A phenylalanine sits on a strand of integration host factor subunit beta, a DNA-bending protein from Pseudomonas aeruginosa, in a site that also includes a tyrosine, a proline and several charged residues. This protein is the target, and the binder is an antibody Fv.

Target sequence: MTKSELIERIVTHQGQLSAKDVELAIKTMLEQMSQALATGDRIEIRGFGSFSLHYRAPRVGRNPKTGESVRLDGKFVPHFKPGKELRDRVNEPE

Starting design: VH: QVQLQQSGPRLVRPSQTLSLTCAISGDSIRNALYYWSWIRQSPSRGLEWLGRTPSNEDAPNEYAVSVKSRITVNPDTSRNQFTLQLNSVTPEDTALYYCARVKLTPKTSYFDYWGQGTLVTVSS VL: QSALTQPASVSGSPGQSITISCTGTSSDIGYMDWVTWYQQHPDKAPKVLLYYVSERASGVSSRFSGSKSGNTASLTISGLQAEDQADYHCSSLDENNLEVFGGGTKLTVL

Structure prediction before any mutation:
């Protein structure tokens, strides 16, 4: 499911907001979430899950063919941790 | 501006547990761009790193080999602080204790803000 | 794990240059470019000067420079000034990402 398909489903599921209003709300929400993560903040959505950055420290690897040391830079990686309700929901019998 | 404010007792008897608190202002202990460390300083050993806690629960604490069996560093997100607990202290644990923030970068890490220091004496 | 070796003291006259050494092993100083230098004035906490061997922290004078060769890192202070009188500490991460400090060097400005 793409962002456009999600917007369409939201519009279909409720009759109060136009597709244009829903698109703006989703775009703004994703931008605010991205900005929060970029500054090291976390996002907690009760009943759904949380988003945070994980740090991968710089380290040394080796090229297995040459034996040469290879420097691997560290980075921050966005991470989603599902909440209990979401984990339980995806395992419910239909 | 970030400030690290330390508190705790200044005199501890041998075999007891040393407990210190570092309160953070101007930043959040949950800020994923940083880690949080304890470091101590004595005339005989200079600066000695003790351990660190990450901002997120998915990464383990790391401790110096010399104290690993006796040390715990505990984050408290509700109070925006972290604590040092060092068990079974001896007079060799007498030192000036610092907390510090660890700045994380793609290339390296280093201590960019330090607390004011707490001189702890371990004596009968 | 072992402490990094620094001279206990160094001295210099105003306007001179001095160098403080920091010697470790291939498992720390010699492993990667993870050397950091701290300045500590009496009764104050350490303050970062250089990280990544030679990168100056914000607000640090260009009189402070750093280098590394093999297992030895060096801090050089040029144009020595009275306010440079302090203790200087080196540190490195080791190959296990544990922090190792030097014993510290007391700089006296004559």
């Amino acid at each position: 499911m793409t962002k456009s398909e999600l917007i369409e489903r939201i519009v279909t599921h409720q009759g109060q907001l136009s597709a244009k209003d829903v698109e703006l709300a989703i775009k703004t929400m994703l931008e605010q979430m991205s900005q929060a993560l970029a500054t090291g903040d976390r996002i907690e959505i009760r009943g759904f899950g949380s988003f945070s950055l994980h740090y991968r420290a710089p380290r040394v690897g080796r090229n297995p063919k040459t034996g040469e040391s290879v420097r691997l830079d560290g980075k921050f990686v966005p991470h989603f941790k599902p909440g209990k309700e979401l984990r339980d929901r995806v395992n419910e019998p239909e | 501006q970030v400030q690290l404010q330390q508190s705790g007792p200044r005199l501890v008897r041998p075999s007891q547990t040393l407990s210190l608190t570092c309160a953070i202002s101007g930043d959040s202990i949950r800020n994923a761009l940083y880690y949080w460390s304890w470091i101590r300083q004595s005339p005989s050993r200079g600066l000695e790193w003790l351990g660190r806690t990450p901002s997120n629960e998915d990464a383990p604490n790391e401790y110096a080999v010399s104290v690993k069996s006796r040390i715990t560093v505990n984050p408290d997100t509700s109070r925006n602080q972290f604590t040092l607990q060092l068990n079974s202290v001896t007079p060799e644990d007498t030192a000036l204790y610092y907390c510090a923030r660890v700045k994380l970068t793609p290339k390296t890490s280093y201590f960019d803000y330090w607390g004011q220091g707490t001189l702890v004496t371990v004596s009968s | 794990q072992s402490a990094l070796t620094q001279p206990a003291s160094v001295s210099g006259s105003p306007g001179q240059s001095i160098t403080i050494s920091c010697t470790g092993t291939s498992s720390d100083i010699g492993y990667m470019d993870w050397v950091t230098w701290y300045q500590q004035h009496p009764d104050k906490a350490p303050k970062v000067l250089l990280y990544y061997v030679s990168e100056r922290a914000s607000g640090v004078s260009s009189r402070f420079s750093g280098s590394k060769s093999g297992n030895t890192a060096s801090l050089t202070i040029s144009g020595l000034q009275a306010e440079d009188q302090a203790d200087y500490h080196c540190s490195s991460l080791d190959e296990n990402n544990l922090e190792v400090f030097g014993g510290g060097t007391k700089l006296t400005v004559l």

All structures and changes in binding described here are computed by a model, and none is measured. Residues are numbered sequentially along each chain, without a standard antibody scheme.

What does heavy-chain L33→F do in CDR-H1?

Result: Predicted binding is improved, and this candidate becomes the running best. The leucine lies against target T39, G40 and F76. Phenylalanine keeps those contacts and also reaches target L53, suggesting that the larger ring fills this mostly nonpolar patch more completely.

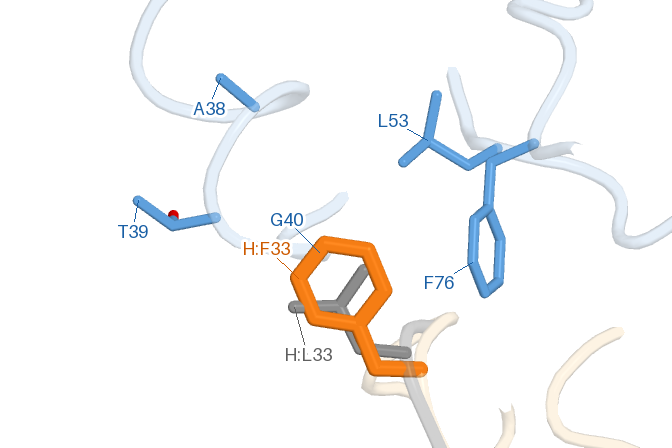
Heavy-chain L33→F, with the old side chain in gray, the new one in orange and target A38, T39, G40, L53 and F76 in blue. Only one of the repeated predictions is pictured each time, with dashes for its possible hydrogen bonds; the text follows the consensus of the predictions, so the two can differ.

How does light-chain M32→W fare in CDR-L1?

Result: The edit is computed to be unfavorable and is dropped. Methionine rests on target V60 and R71, whereas tryptophan moves to P58 and R59. The rigid ring may be unable to follow the surface that the flexible chain covers.

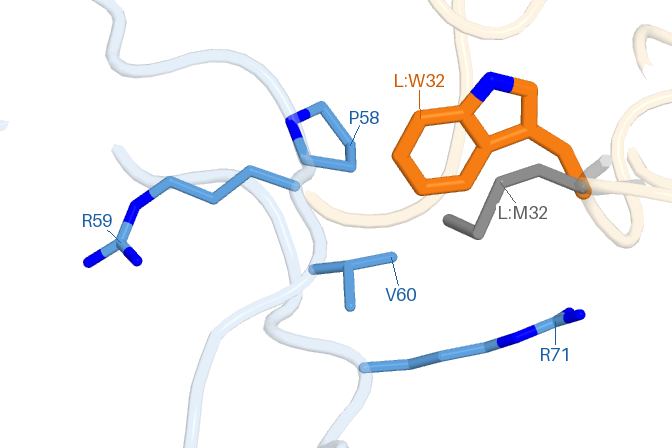
Light-chain M32→W beside target P58, R59, V60 and R71.

What follows from heavy-chain T105→I in CDR-H3?

Result: Predicted binding is reduced, so threonine stays. Both residues hydrogen-bond to target Y55 through their backbone, leaving no local explanation. The cost may be indirect, since heavy-chain K107 loses its salt bridge to target D73.

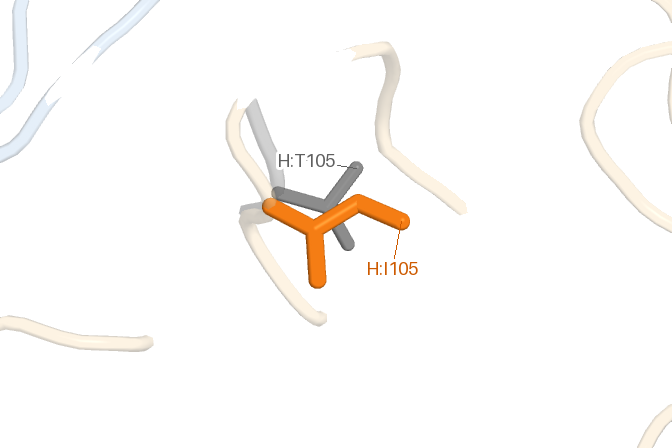
Heavy-chain T105→I, with no target residue near enough to be drawn.

Does light-chain Y52→S in CDR-L2 make a difference?

Result: This candidate is expected to be a weaker binder and is set aside. Tyrosine only grazes target R71, and serine has no lasting contact. However, the salt bridges from light-chain D33 to target R71 and from heavy-chain K107 to target D73 both disappear, so the ring may help position neighboring loops.

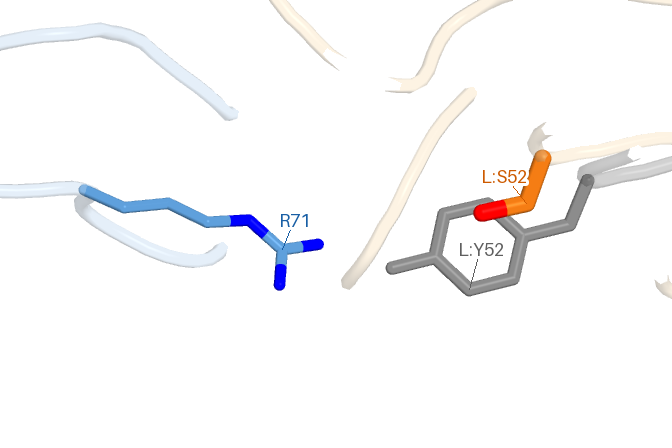
Light-chain Y52→S near target R71.

What happens with heavy-chain L104→V in CDR-H3?

Result: Predicted binding is reduced, and leucine is retained. Either side chain meets target Y55 and F76, though the shorter valine may fit those rings less snugly. Heavy-chain D58 also loses its salt bridge to target K81, so the cause is uncertain.

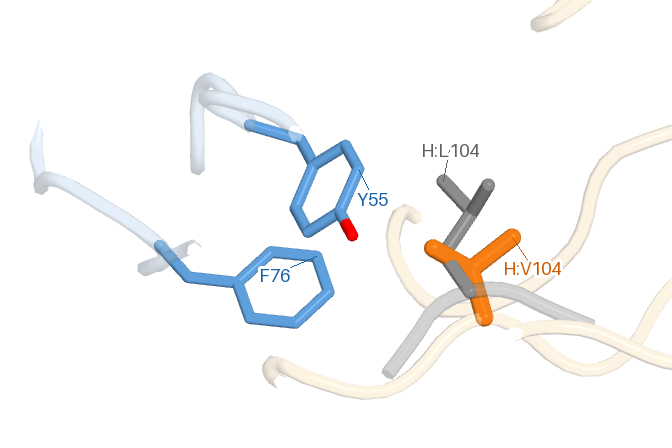
Heavy-chain L104→V with target Y55 and F76.

How does the interface respond to heavy-chain F33→T?

Result: The edit is computed to be strongly unfavorable, and phenylalanine remains. Threonine still touches target F76 but gives up T39, G40 and L53. A small polar side chain probably leaves much of this patch uncovered, and new hydrogen bonds from CDR-H2 do not appear to compensate.

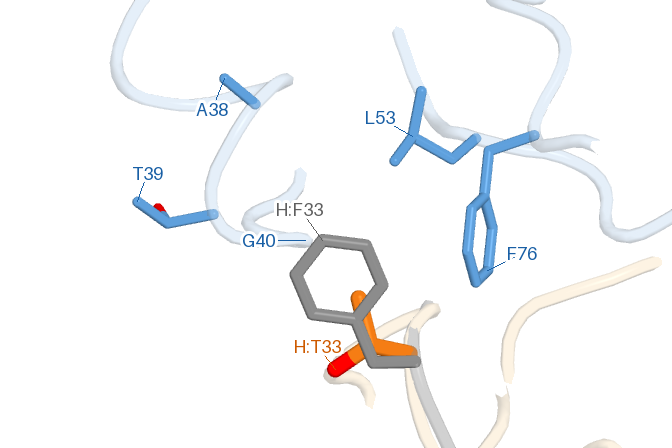
Heavy-chain F33→T among target A38, T39, G40, L53 and F76.

What is the effect of heavy-chain K107→M in CDR-H3?

Result: Predicted binding is reduced, leaving the running best as it is. Lysine lies against target D73 and forms a salt bridge with it. Methionine, similarly long but uncharged, merely brushes target P58 and R71. Losing the polar partner for D73 is a likely cause, although the bridge from light-chain D33 to target R71 goes too.

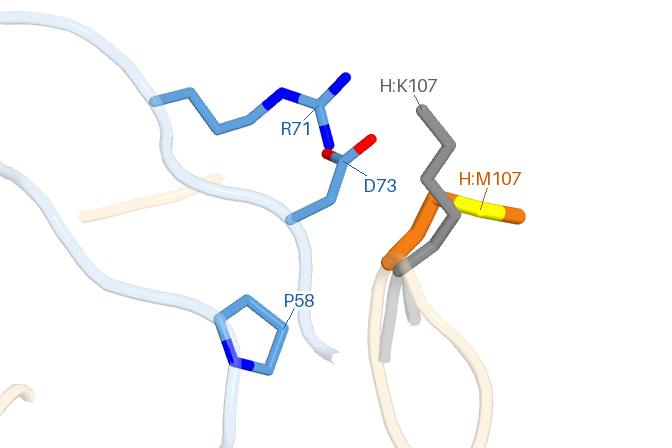
Heavy-chain K107→M with target P58, R71 and D73.

What comes of light-chain W34→F in CDR-L1?

Result: The candidate is expected to be a stronger binder and becomes the running best. Both rings sit on target P58, and the gains appear nearby. Light-chain Y31 now hydrogen-bonds to the backbone of target V60, and light-chain M32 extends onto target P58 and R59. The smaller ring may let the loop settle closer.

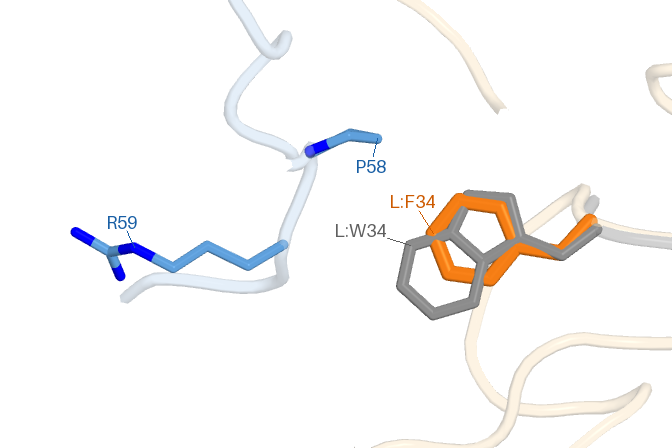
Light-chain W34→F beside target P58 and R59.

With light-chain F34 in place, what does light-chain M32→W do?

Result: Predicted binding is again reduced, so methionine stays. Tryptophan keeps target P58, R59 and V60 but loses R71, and the hydrogen bond from light-chain Y31 to target V60 disappears. In both settings the bulky ring gives up R71, which points to a poorer fit.

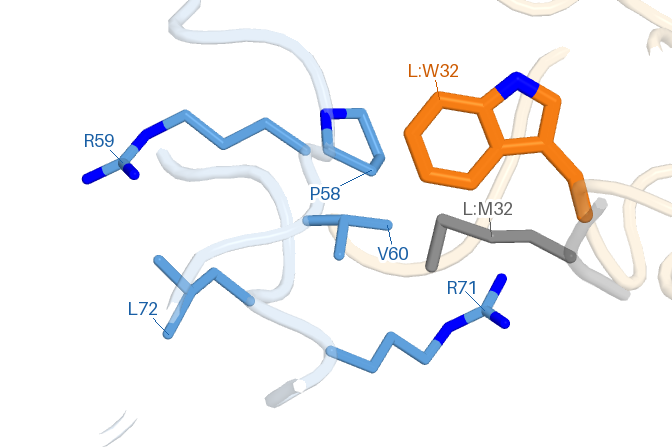
Light-chain M32→W with target P58, R59, V60, R71 and L72.

Does heavy-chain R30→H in CDR-H1 matter?

Result: Predicted binding is about unchanged, and the edit is not kept. Arginine forms a salt bridge with target E44 but also lies against the positively charged target R42. Histidine still touches R42 while shedding both the attraction and the repulsion, which may roughly cancel.

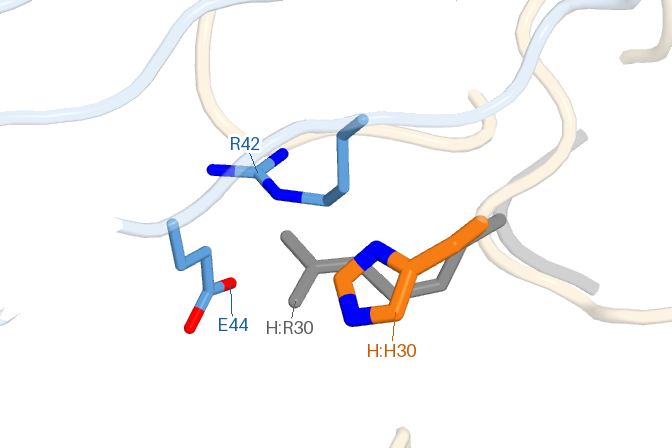
Heavy-chain R30→H near target R42 and E44.

How does light-chain M32→G turn out?

Result: This candidate is expected to be a far weaker binder and is discarded. Methionine spans target P58, R59, V60 and R71, while glycine only skims R71. Removing the side chain probably leaves a gap and loosens the loop. CDR-H3 also loses contacts with target F76 and D73.

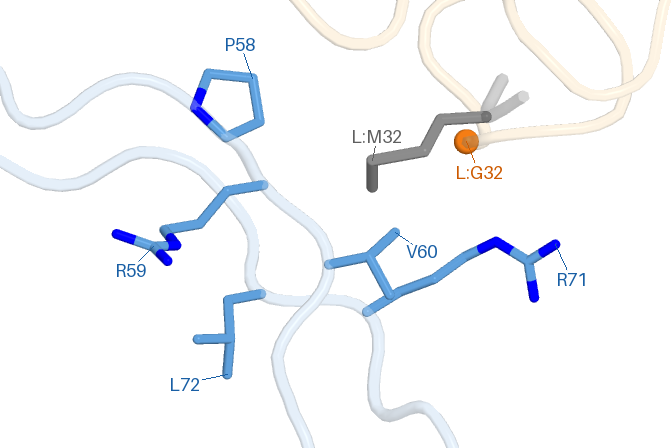
Light-chain M32→G with target P58, R59, V60, R71 and L72.

What about heavy-chain K107→H?

Result: The edit is computed to be roughly neutral, and lysine is retained. Histidine replaces the salt bridge to target D73 with a hydrogen bond. Taken with the methionine candidate, this suggests that D73 needs a polar partner, though not necessarily a charged one.

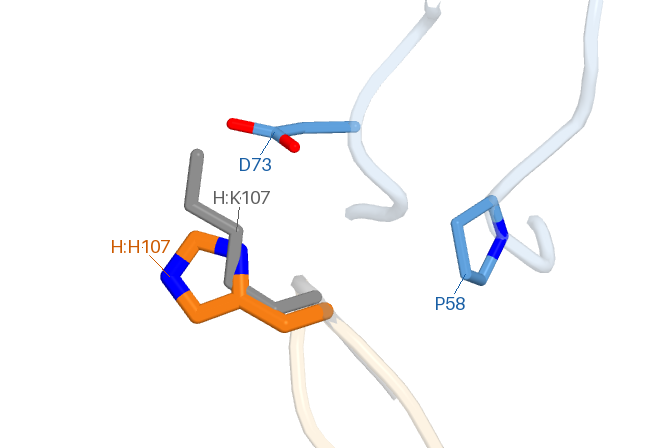
Heavy-chain K107→H beside target P58 and D73.

Where does heavy-chain Y35→R in CDR-H1 lead?

Result: Predicted binding is slightly improved, making this the running best. Tyrosine leans on target Y55, which arginine hardly reaches, so the local contact does not explain the gain. It may arise elsewhere: heavy-chain N31 now meets target G40 and hydrogen-bonds to the backbone of target T39, while heavy-chain E57 gains a salt bridge to target K81.

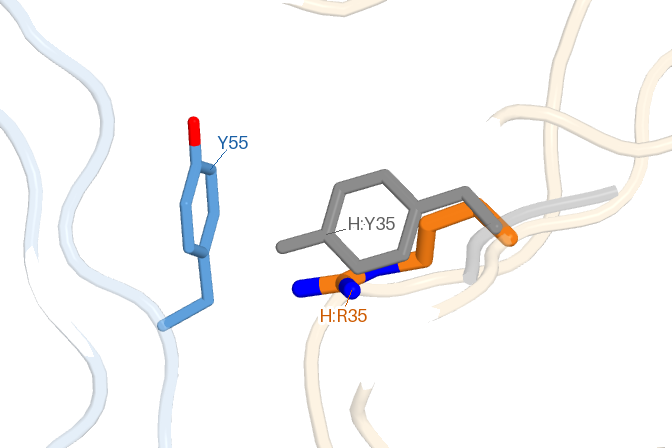
Heavy-chain Y35→R near target Y55.

What does light-chain F34→V change?

Result: Predicted binding is essentially unchanged, and phenylalanine stays. Valine loses the contact with target P58, while heavy-chain K107 and light-chain Y52 gain contacts with target R71. A ring seems dispensable here, which fits the idea that tryptophan is simply too large.

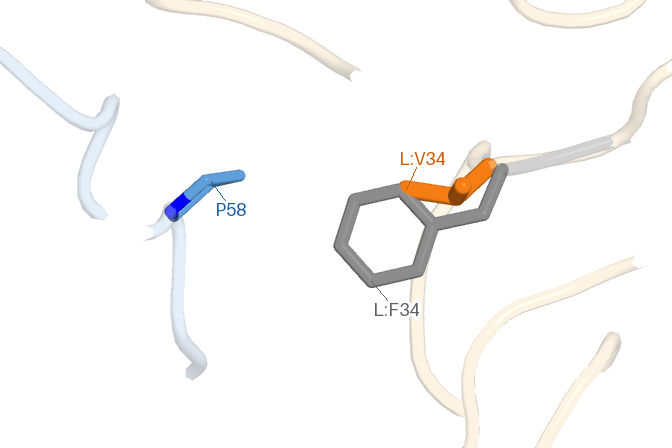
Light-chain F34→V beside target P58.

How does heavy-chain P106→W fare in CDR-H3?

Result: The candidate is expected to bind about as well as the running best and is not adopted. The hydrogen bond between this residue's backbone and that of target G74 survives. Tryptophan adds contact with target D73 and G74, but heavy-chain K107 loses its salt bridge to D73, perhaps an even trade.

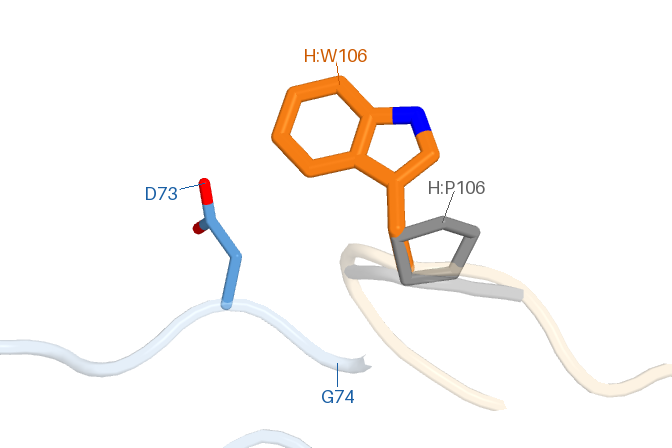
Heavy-chain P106→W with target D73 and G74.

What happens when heavy-chain F33→L restores the starting residue?

Result: The reversal is computed to be unfavorable, so phenylalanine is kept. In the running best the ring covers target A38, T39, G40, L53 and F76. Leucine misses A38 and L53, and heavy-chain N31 loses its hold on target T39 and G40. This supports the view that the patch favors a larger nonpolar group.

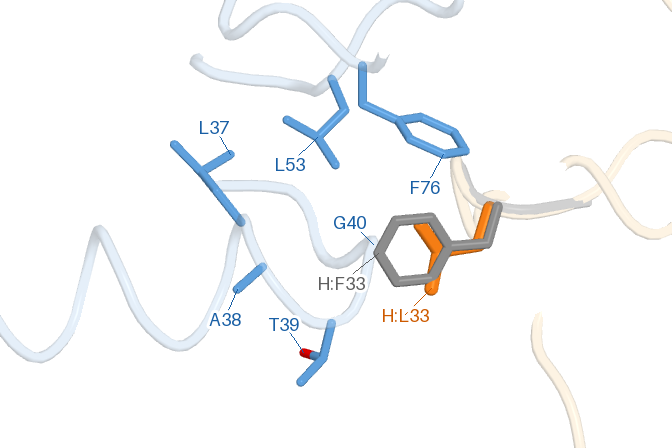
Heavy-chain F33→L among target L37, A38, T39, G40, L53 and F76.

What does the charge reversal heavy-chain R30→D do?

Result: Predicted binding stays about level, and arginine remains. Aspartate makes only glancing contact with target G40 and R42, giving up the salt bridge to target E44 along with the repulsion from R42. As with histidine, the position seems to contribute little on balance.

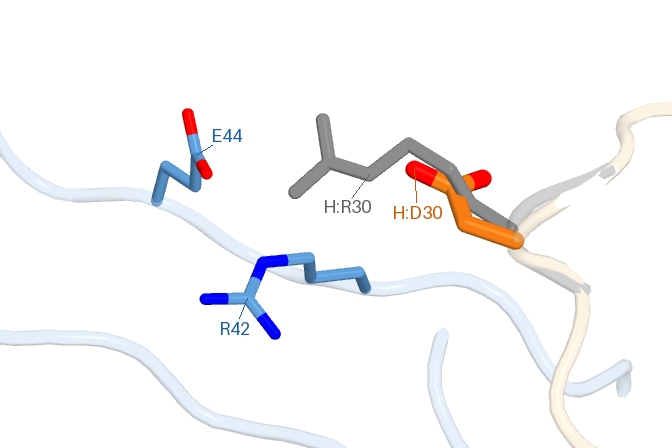
Heavy-chain R30→D near target R42 and E44.

Does light-chain N97→I in CDR-L3 have an effect?

Result: The edit is computed to be about neutral and is not carried forward. Asparagine scarcely reaches target A57, whereas isoleucine sits against it. The added contact with so small a side chain is probably too modest to matter.

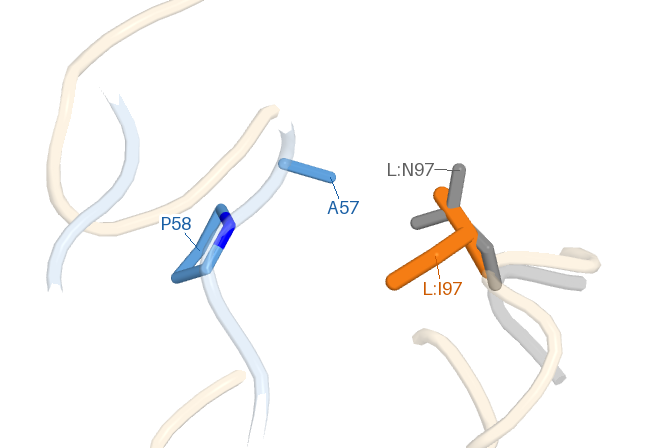
Light-chain N97→I beside target A57 and P58.

The best design overall carries heavy-chain L33→F/Y35→R and light-chain W34→F. It is expected to be a far stronger binder than the starting design, and its interface is predicted with confidence.

Final design: VH: QVQLQQSGPRLVRPSQTLSLTCAISGDSIRNAFYRWSWIRQSPSRGLEWLGRTPSNEDAPNEYAVSVKSRITVNPDTSRNQFTLQLNSVTPEDTALYYCARVKLTPKTSYFDYWGQGTLVTVSS VL: QSALTQPASVSGSPGQSITISCTGTSSDIGYMDFVTWYQQHPDKAPKVLLYYVSERASGVSSRFSGSKSGNTASLTISGLQAEDQADYHCSSLDENNLEVFGGGTKLTVL

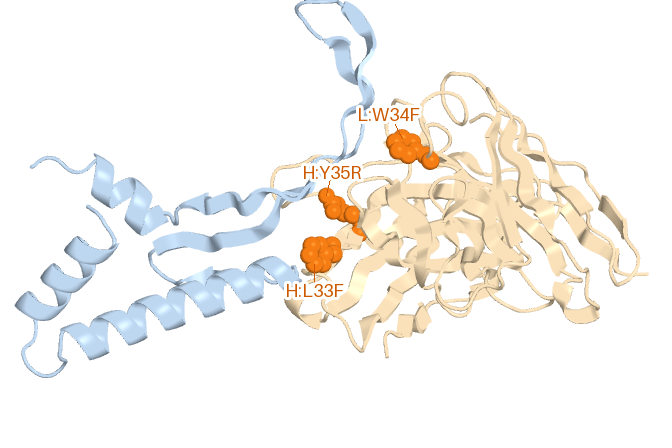
The whole final complex, with the target in pale blue, the binder in pale orange and the side chains that differ from the start as orange spheres.

Against this target, the predictions chiefly favor well-fitted nonpolar side chains: phenylalanine at heavy-chain 33 over the patch around target L53 and F76, and flexible methionine at light-chain 32 across target P58, R59, V60 and R71. They also prefer leucine to valine at heavy-chain 104, and lysine or histidine at heavy-chain 107 as a polar partner for target D73. Light-chain 34 does better with phenylalanine or valine than with tryptophan, and arginine at heavy-chain 35 brings a small, probably indirect benefit. Heavy-chain 30 and 106 and light-chain 97 tolerate the edits tried without gaining from them.

The largest predicted losses come from threonine at heavy-chain 33 and glycine at light-chain 32, so small residues at these positions are the main thing to avoid. The predictions also disfavor tryptophan at light-chain 32, methionine at heavy-chain 107, isoleucine at heavy-chain 105 and serine at light-chain 52. At those last two positions the original side chains have little direct contact with the target, yet they may support the salt bridges around them.